# Designing an antibody against a DUF4352 domain-containing protein: acids, glycines and one greasy patch

The target here is a DUF4352 domain-containing protein from Myxococcota, and the site poses a mixed problem. Part of it is a loop rich in acids and amides, part is a flexible stretch with several glycines, and part is a strand surface where greasy and aromatic side chains sit beside charged ones. A binder has to answer charge, fill shallow surfaces and avoid burying polar groups without partners, all at once.

The binder is an antibody Fv, with a heavy chain (HC) and a light chain (LC). Structures and binding outcomes alike come from computation; nothing here has been measured.

Target: MGFFKDLKNKVTGGAATVHVQVPSARRGQAVAVNVQATAKANGKVNAVYLLVRGTETCEVKDNDHQDAKMKDEKVRGRKISFENRITIAGAQEIKEGQTYNWEGVLELPSNVNPSFNGTMIDHEWELQAGLDMAGNDPDSGWQTFQVS

Starting design: VH: QVQLQQSDAELVKPGASVKISCKASGYTFTFRGMHWAKQKPEQGLEWIGYIKPWDGKTKYNEKFKGKATLTADKSSSTAYMQLNSLTSEDSAVYFCKRKGYKHWGQGTTLTVSS VL: DIQMTQSPASLSVSVGETVTITCRASENIDDALAWYQQKQGKSPQLLVYAADKLADGVPSRFSGSGSGTQYSLKINSLQSEDFGSYYCQHSFTDVWTFGGGTRLEIK

Predicted starting complex, target first:
Amino acid sequence: MGFFKDLKNKVTGGAATVHVQVPSARRGQAVAVNVQATAKANGKVNAVYLLVRGTETCEVKDNDHQDAKMKDEKVRGRKISFENRITIAGAQEIKEGQTYNWEGVLELPSNVNPSFNGTMIDHEWELQAGLDMAGNDPDSGWQTFQVS
Amino acid sequence: QVQLQQSDAELVKPGASVKISCKASGYTFTFRGMHWAKQKPEQGLEWIGYIKPWDGKTKYNEKFKGKATLTADKSSSTAYMQLNSLTSEDSAVYFCKRKGYKHWGQGTTLTVSS
Amino acid sequence: DIQMTQSPASLSVSVGETVTITCRASENIDDALAWYQQKQGKSPQLLVYAADKLADGVPSRFSGSGSGTQYSLKINSLQSEDFGSYYCQHSFTDVWTFGGGTRLEIK
């Protein structure tokens, strides 16, 4: 168990595990975003970055099919309303077993839509932190956060 | 679903230039780098270089400096590779590939023939 | 540049056999190695990443192993759909190189 677990961890996720902690944000205001990574191997990080996106989704009934024998149809839409990549740290090396912390600044424009969960329309904000490395980038995955 | 749609096959004469496109969908084009590779018939894959769509910066395999020029158009989510001064040695299938391991374009066959 | 030496260049084998393909890197690539399958006229398809991680949807008869400079792809109980070409690729540096490939043919 230990050998297999150690081998799997060494070869499964690239050079680091990455976590991001994002607070709620207000449009037009700077907010700190904290990124932590634990190196699983030595490596060269070319940059530490944030990916930010807003996504608008909708679901509505299509009443054009009002035949008595037809069931409700749903029409769905999805659109990226905002996207940005932000560099928060430059080139550095990481050493196996070490934990690194970075603080980035996120400032969304005043004119984007806030987080919203309506009857037919949702607007959701997500953020991901990553390490730009030669192979796959270790990253935190997408995390939802609130924007007011 | 991530898709990389490349332009159609090209038949061109020696000395000409060609521009191959790679249109990205299913992800945010500016979030990942784009790589290009060459495969001659009955031969292996050869890395050409990459472009970072968010800032336009590139890096090239030394063998392709001066032969290939990589560009990206954020507004159309499309990466481009221009090949100059074509010779028969440039006849190959060219692939775009998003950074990471998984996602490849379908390939664009270039035939340079007199 | 890191050179990738892949062997054998070709194999002729029967359905049901077990096959091993090897790649040697000219220097340590610290498990930054992928294996691809390529059918004629198609783009490469990922089989294994990070030396030993199976890509989603890849049958468990495929396995990757190795470390440092020596890596292997193993195919247990070959199926008819496994015939084609196989390539290794390192991504340890920004300059990627591919192995020369292995053509796997029905005997």

Numbering is sequential along each chain, not an antibody scheme. Binder residues carry HC or LC; the others belong to the target. The acids are E83, D132, D137 and D139, the glycine-containing stretches include G13, G14 and G135, and the greasy patch centres on L51 and W142.

In the starting model, HC K99 forms salt bridges with D132 and D137, HC F31 packs on L51 and W142, and HC W54 lies on R85. Each step mutates the current template, and only a variant predicted to be better replaces it.

## Step 1: LC D31G

LC D31G renders the binder neither more nor less potent at binding the target, by prediction. LC D31, in CDR-L1, only brushes K10 and V11, and glycine makes no steady contact. Elsewhere LC D94 gains an H-bond to N46. Probably little changes because little was at stake here. The template stays.

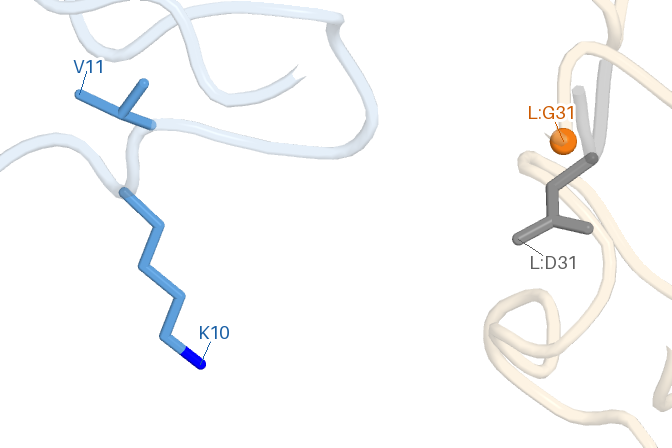
LC D31G near target K10 and V11, with the old side chain in gray, the new one in orange and target residues in blue. The close-ups each come from a single predicted structure, whose polar contacts are dashed; the description keeps to bonds found in a majority of the models.

## Step 2: HC F31Y with LC S91E

Here's the takeaway for HC F31Y plus LC S91E: predicted binding deteriorates sharply. In the template, HC F31 (CDR-H1) packs on L51, E83, N84 and W142, and its backbone H-bonds to R85. LC S91 (CDR-L3) pairs backbone to backbone with G135. The model can't place the double mutant reliably, so neither mutation can be singled out. One possible cause is the polar hydroxyl that tyrosine brings to a greasy patch. The template stays.

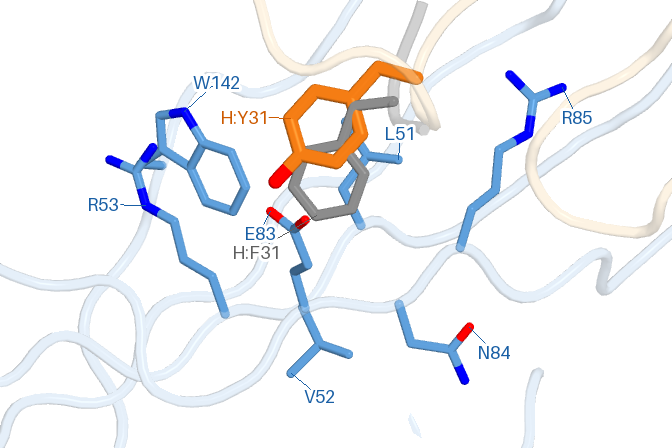
HC F31Y with target L51, V52, R53, E83, N84, R85 and W142.

## Step 3: HC Y101N

The predicted grip of the HC Y101N variant on the target loosens. HC Y101, in CDR-H3, packs on N136 in the template; the asparagine variant has no trustworthy modelled pose. Being the only mutation, it points to the side chain itself, and the likely loss is the broad aromatic surface, which a small amide can't replace. The template is unchanged.

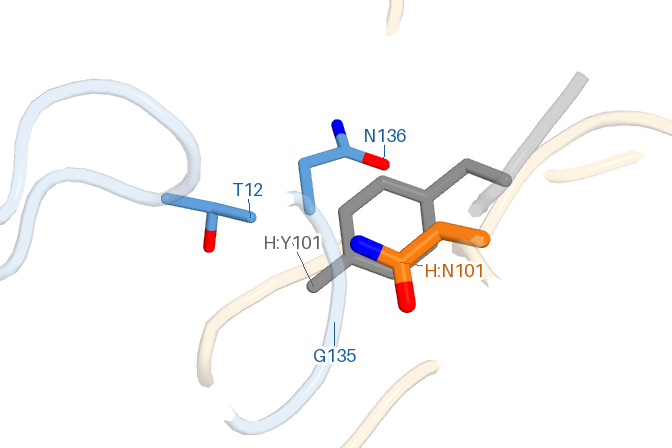
HC Y101N with target T12, G135 and N136.

## Step 4: HC G100Q with LC A50L

Together, HC G100Q and LC A50L render the binder more potent at binding the target, the model predicts. HC G100 (CDR-H3) barely meets N136, whereas Q100 packs on N136 and D137 and H-bonds to D139 and to the backbone of D137. LC A50 (CDR-L2) grazes V11; L50 packs on G14.

The pose also shifts: HC R32 leaves the like-charged R85, H-bonds to Y49 and forms a salt bridge with D137. HC K99 adds an H-bond to the backbone of G135, while HC Y101 gives up N136. A longer polar side chain plausibly suits this polar loop, but the pair shares the credit. Both mutations enter the template.

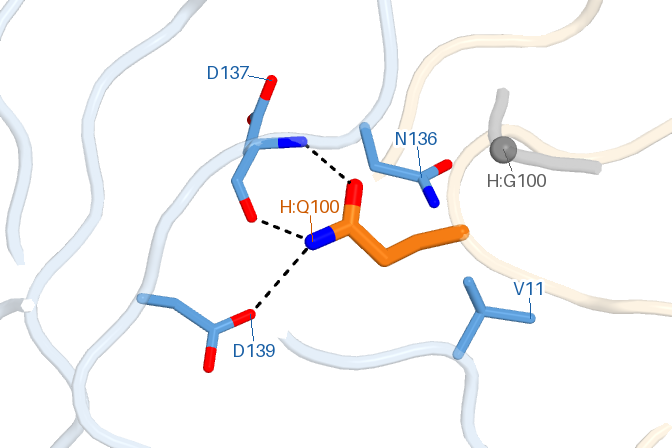
HC G100Q with target V11, N136, D137 and D139.

## Step 5: HC W54F with HC Y101H

Here's the takeaway for HC W54F plus HC Y101H: binding is expected to deteriorate sharply. HC W54, in CDR-H2, packs on R85, and HC Y101 now packs on N9. With both replaced, no pose can be relied on. Each new ring is smaller than the old one, which may cost contact surface, though the blame can't be divided. The template stays.

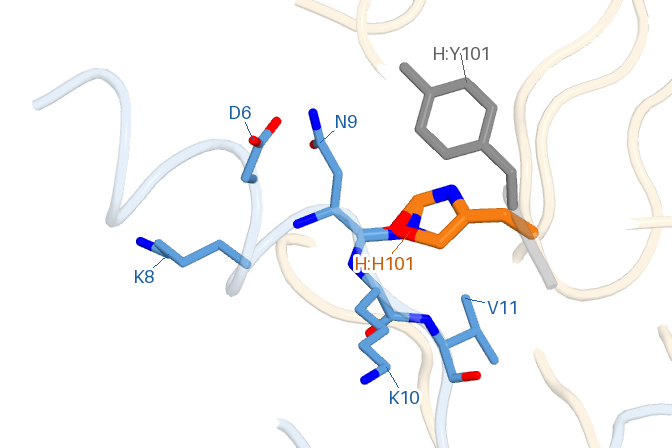
HC Y101H with target D6, K8, N9, K10 and V11.

## Step 6: HC F31L with LC D94E

The grip of the HC F31L and LC D94E variant on the target loosens in the prediction. HC L31 still packs on L51 and W142 and keeps its backbone H-bond to R85, but loses E83 and N84. LC E94 (CDR-L3) keeps packing on A134 and gains an H-bond to N46.

The pose shifts, and the HC R32 salt bridge with D137 disappears, as does the LC S91 backbone pairing with G135. Leucine is greasy but lacks phenylalanine's flat ring, a possible factor in a result the two mutations share. The template stays.

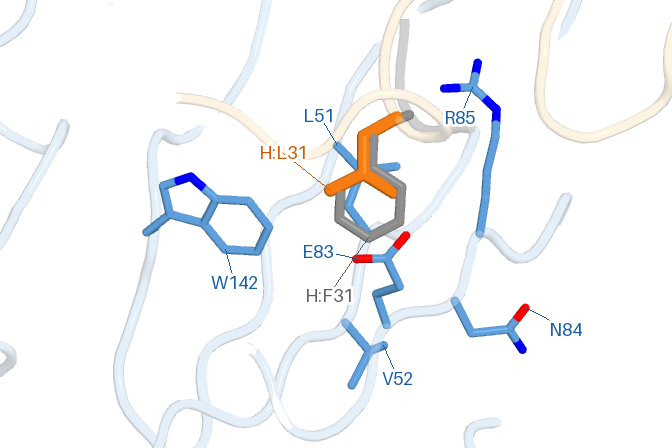
HC F31L with target L51, V52, E83, N84, R85 and W142.

## Step 7: HC W54D

HC W54D renders the binder far less potent at binding the target, according to the model. The tryptophan packs on R85; with aspartate there, the complex has no dependable pose. On charge alone an acid might seem a good partner for R85, so the likelier loss is the large aromatic surface. This mutation stands alone, so the effect belongs to position 54. The template stays.

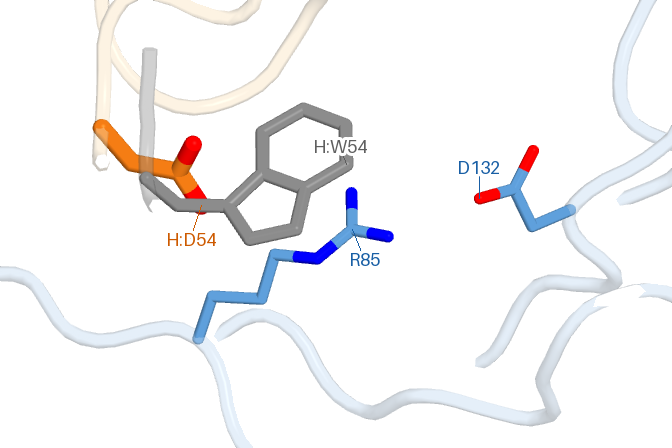
HC W54D with target R85 and D132.

## Step 8: LC K53D

Here's the takeaway for LC K53D: predicted binding improves. LC K53, in CDR-L2, has no steady contact in the template, and D53 does no more than graze K40. Swapping a base for an acid near a target lysine makes sense on charge, though so slight a contact explains little.

The pose shifts too. HC Y101 gains a backbone H-bond to N136 and LC L50 packs on A15, while HC T28 loses its H-bond to E83 and HC K99 loses the one to G135's backbone. LC D53 joins the template.

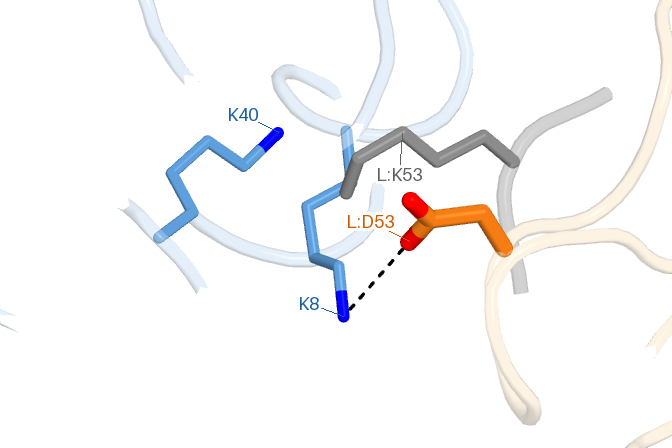
LC K53D with target K8 and K40.

## Step 9: HC K99D with LC T93L

The predicted grip of the HC K99D and LC T93L variant on the target loosens dramatically. HC K99, in CDR-H3, forms salt bridges with D132 and D137 and H-bonds to the backbone of M133. LC T93 (CDR-L3) merely skims A134. No credible pose survives. Aspartate would set like charge against two acids, the probable main problem, although LC T93L isn't tested separately. The template stays.

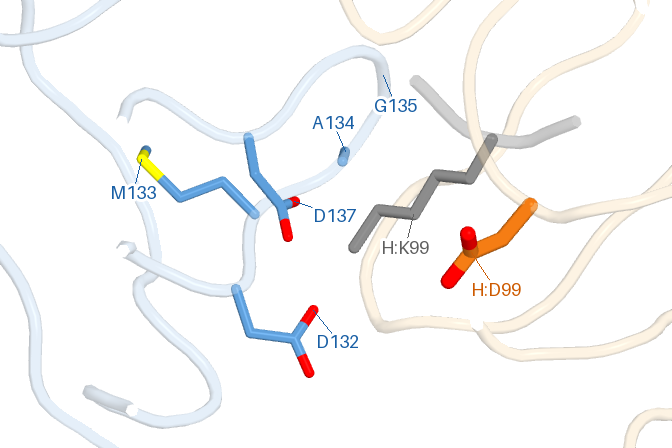
HC K99D with target D132, M133, A134, G135 and D137.

## Step 10: HC T28L with HC K99T

HC T28L and HC K99T together render the binder far less potent at binding the target, again by prediction. HC T28, in CDR-H1, lightly touches R53 and E83; HC K99 holds the same acids as before. The model loses its confident placement. Threonine is neutral and can't form salt bridges, a likely contributor, but the pair isn't separated. The template stays.

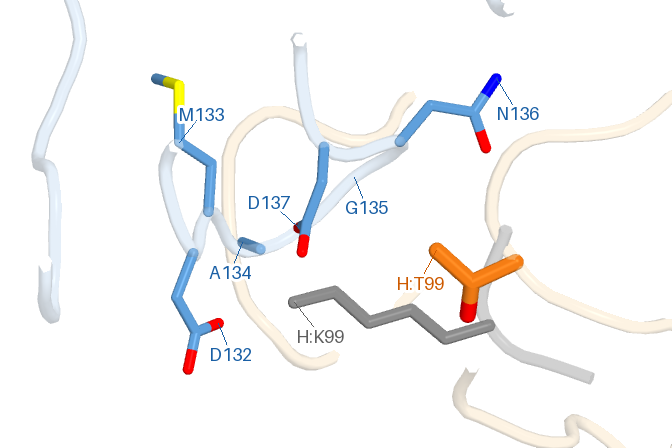
HC K99T with target D132, M133, A134, G135, N136 and D137.

## Step 11: HC R32Q

Here's the takeaway for HC R32Q: binding is predicted to deteriorate. HC R32 (CDR-H1) now H-bonds to Y49 and Q128 and forms salt bridges with D137 and D139. Glutamine finds no steady contact. It is polar but uncharged, so the loss of positive charge beside two acids is the natural inference, and this time no second mutation clouds it. The template stays.

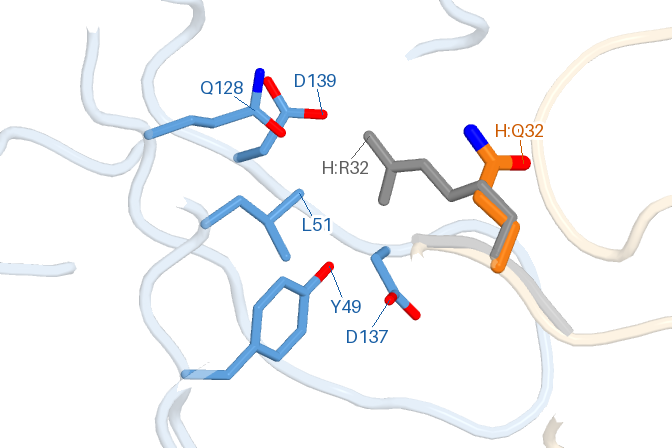
HC R32Q with target Y49, L51, Q128, D137 and D139.

## Step 12: HC K99Y with HC Q100K

The grip of the HC K99Y and HC Q100K variant on the target loosens severely in the model. In the template, HC K99 bridges D132 and D137, while HC Q100 packs on N136 and D137 and H-bonds to D139. The variant has no pose worth trusting. A lysine remains in the loop, but one position along, which apparently doesn't substitute for one at 99. The template stays.

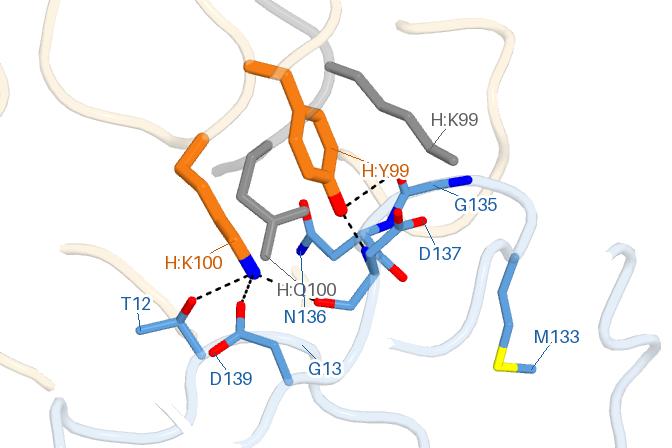
HC K99Y and HC Q100K with target T12, G13, M133, G135, N136, D137 and D139.

## Step 13: LC D30S with LC Y49L

LC D30S and LC Y49L together render the binder more potent at binding the target, as predicted. LC D30 (CDR-L1) barely reaches A41 and N42, and S30 does the same. LC Y49, a framework residue, H-bonds to the backbone of V11 and packs on G13; L49 gives up that H-bond and packs on V11, G13 and N136.

HC Y101 also packs on V11 now, and HC T28 regains its H-bond to E83. Greasy leucine plausibly suits V11, but the mutations aren't separated. Both enter the template.

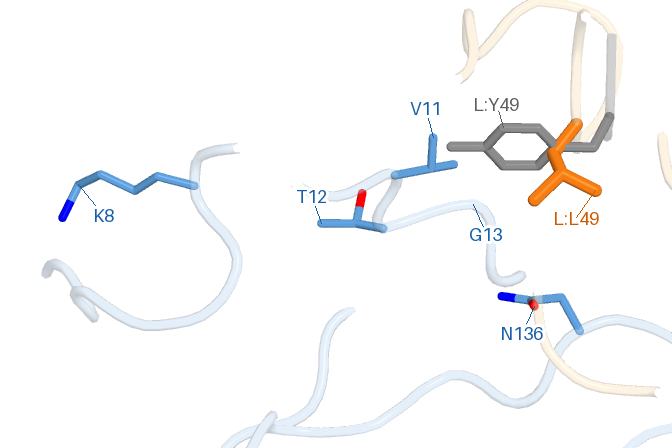
LC Y49L with target K8, V11, T12, G13 and N136.

## Step 14: LC F92Y

Here's the takeaway for LC F92Y: predicted binding holds steady. LC F92, in CDR-L3, has only faint contact with N42 and A134, and tyrosine has the same. The ring is kept and the added hydroxyl finds no new partner. The template stays.

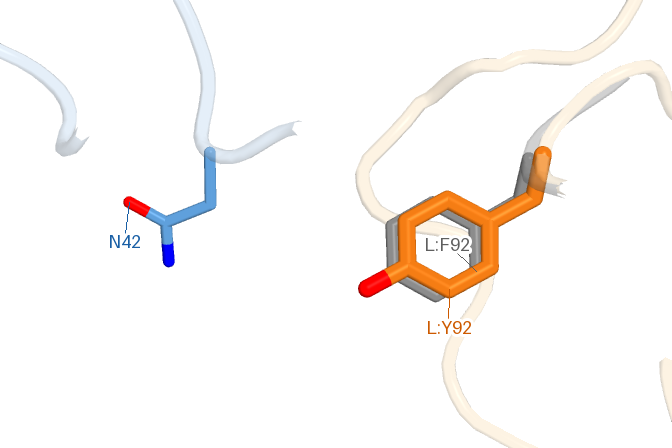
LC F92Y with target N42.

## Step 15: HC F31Y with HC Q100G

The grip of the HC F31Y and HC Q100G variant on the target is predicted to loosen drastically. HC Y31 keeps L51 and W142 but loses E83, N84 and R85, including the backbone H-bond. HC G100 drops the contacts with D137 and D139, keeping only a backbone pairing with G135. The HC R32 salt bridge with D137 goes too. Glycine has no side chain to replace glutamine's contacts, but the two losses can't be weighed apart. The template stays.

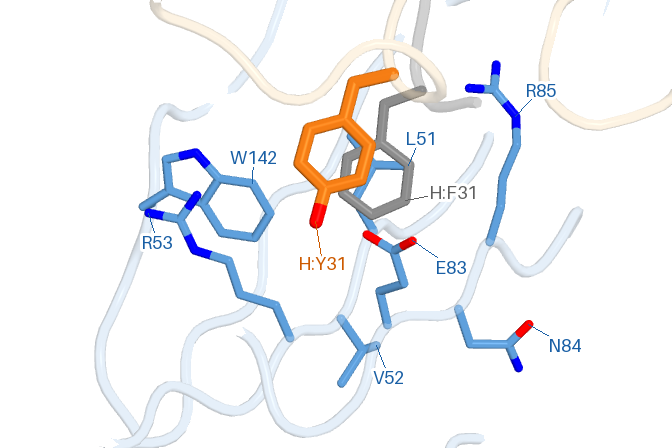
HC F31Y with target L51, V52, R53, E83, N84, R85 and W142.

## Step 16: HC Y101K with LC S91Y

HC Y101K and LC S91Y render the binder far less potent at binding the target, the computation suggests. HC K101 keeps the backbone H-bond to N136 but loses its packing on V11. LC Y91 packs on G135, which LC S91 hardly touches, while HC K99 stops packing there. Lysine lacks the aromatic face that tyrosine offers V11, a reasonable partial explanation. The template stays.

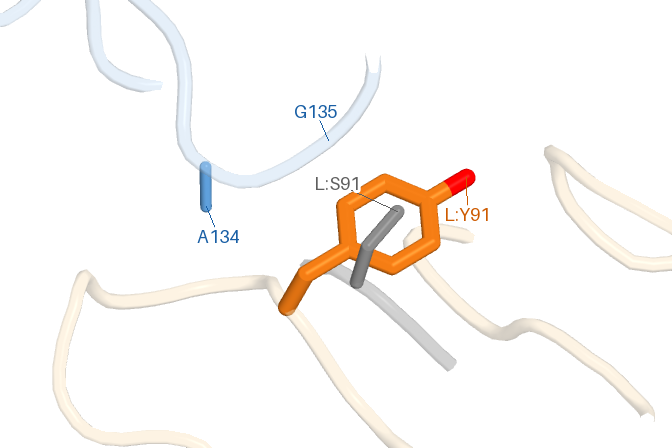
LC S91Y with target A134 and G135.

## Step 17: HC R32K with HC Y101R

Here's the takeaway for HC R32K plus HC Y101R: binding deteriorates sharply in the prediction. HC K32 only skims Y49, L51 and Q128, without the salt bridges to D137 and D139. HC R101 scarcely touches N136 and no longer packs on V11. Lysine keeps the charge but has a smaller head group than arginine, which may be why it doesn't hold both acids. The template stands.

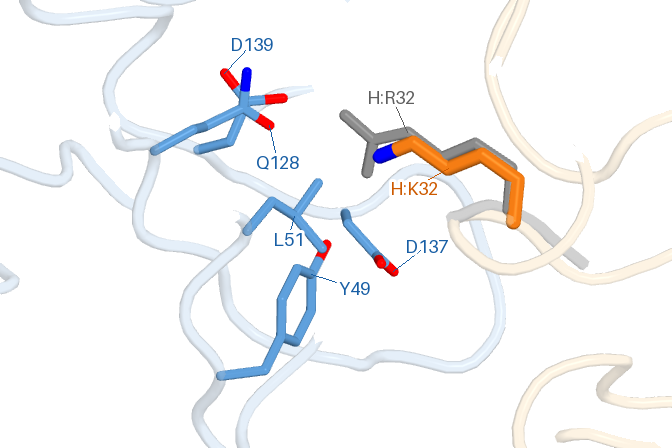
HC R32K with target Y49, L51, Q128, D137 and D139.

## The final design

The best design is the template from step 13, carrying HC G100Q and LC A50L, K53D, D30S and Y49L. It is predicted to bind far better than the starting design.

Final design: VH: QVQLQQSDAELVKPGASVKISCKASGYTFTFRGMHWAKQKPEQGLEWIGYIKPWDGKTKYNEKFKGKATLTADKSSSTAYMQLNSLTSEDSAVYFCKRKQYKHWGQGTTLTVSS VL: DIQMTQSPASLSVSVGETVTITCRASENISDALAWYQQKQGKSPQLLVLLADDLADGVPSRFSGSGSGTQYSLKINSLQSEDFGSYYCQHSFTDVWTFGGGTRLEIK

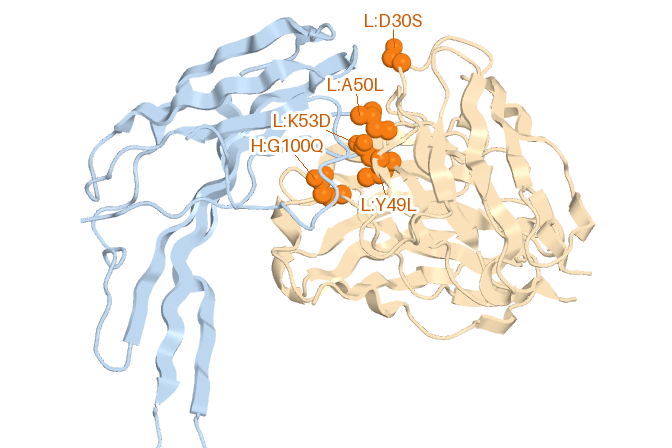
The whole final complex, with the target in pale blue, the binder in pale orange and the side chains that differ from the start as orange spheres.

## What this target wants from a binder

The predictions favor positive charge against the acidic loop. Arginine at HC 32 serves D137 and D139: glutamine alone is worse, and lysine fares badly in a pair. Lysine at HC 99 serves D132 and D137. Aspartate, threonine and tyrosine there all accompany large losses, though always with a second mutation.

They also favor aromatic rings at three heavy-chain positions. Tryptophan at 54 covers R85, and the aspartate swap alone is very costly. Tyrosine at 101 is best kept, since asparagine alone is worse, and histidine, lysine and arginine all appear in poor pairs. Phenylalanine at 31 suits the L51 and W142 patch better than leucine or tyrosine seem to, with the same caveat about pairs.

Glutamine at HC 100 looks useful for its polar contacts with D137 and D139, and leucines at LC 49 and 50 for packing along the V11 to G14 stretch, but none of these is isolated. LC D53 is favored on its own evidence, even if its contacts explain little. LC 31 and 92 look tolerant.

What to avoid, then, is an acid facing D132 and D137, a small or charged side chain where a ring is packing, and the assumption that keeping the charge is enough to keep the contact.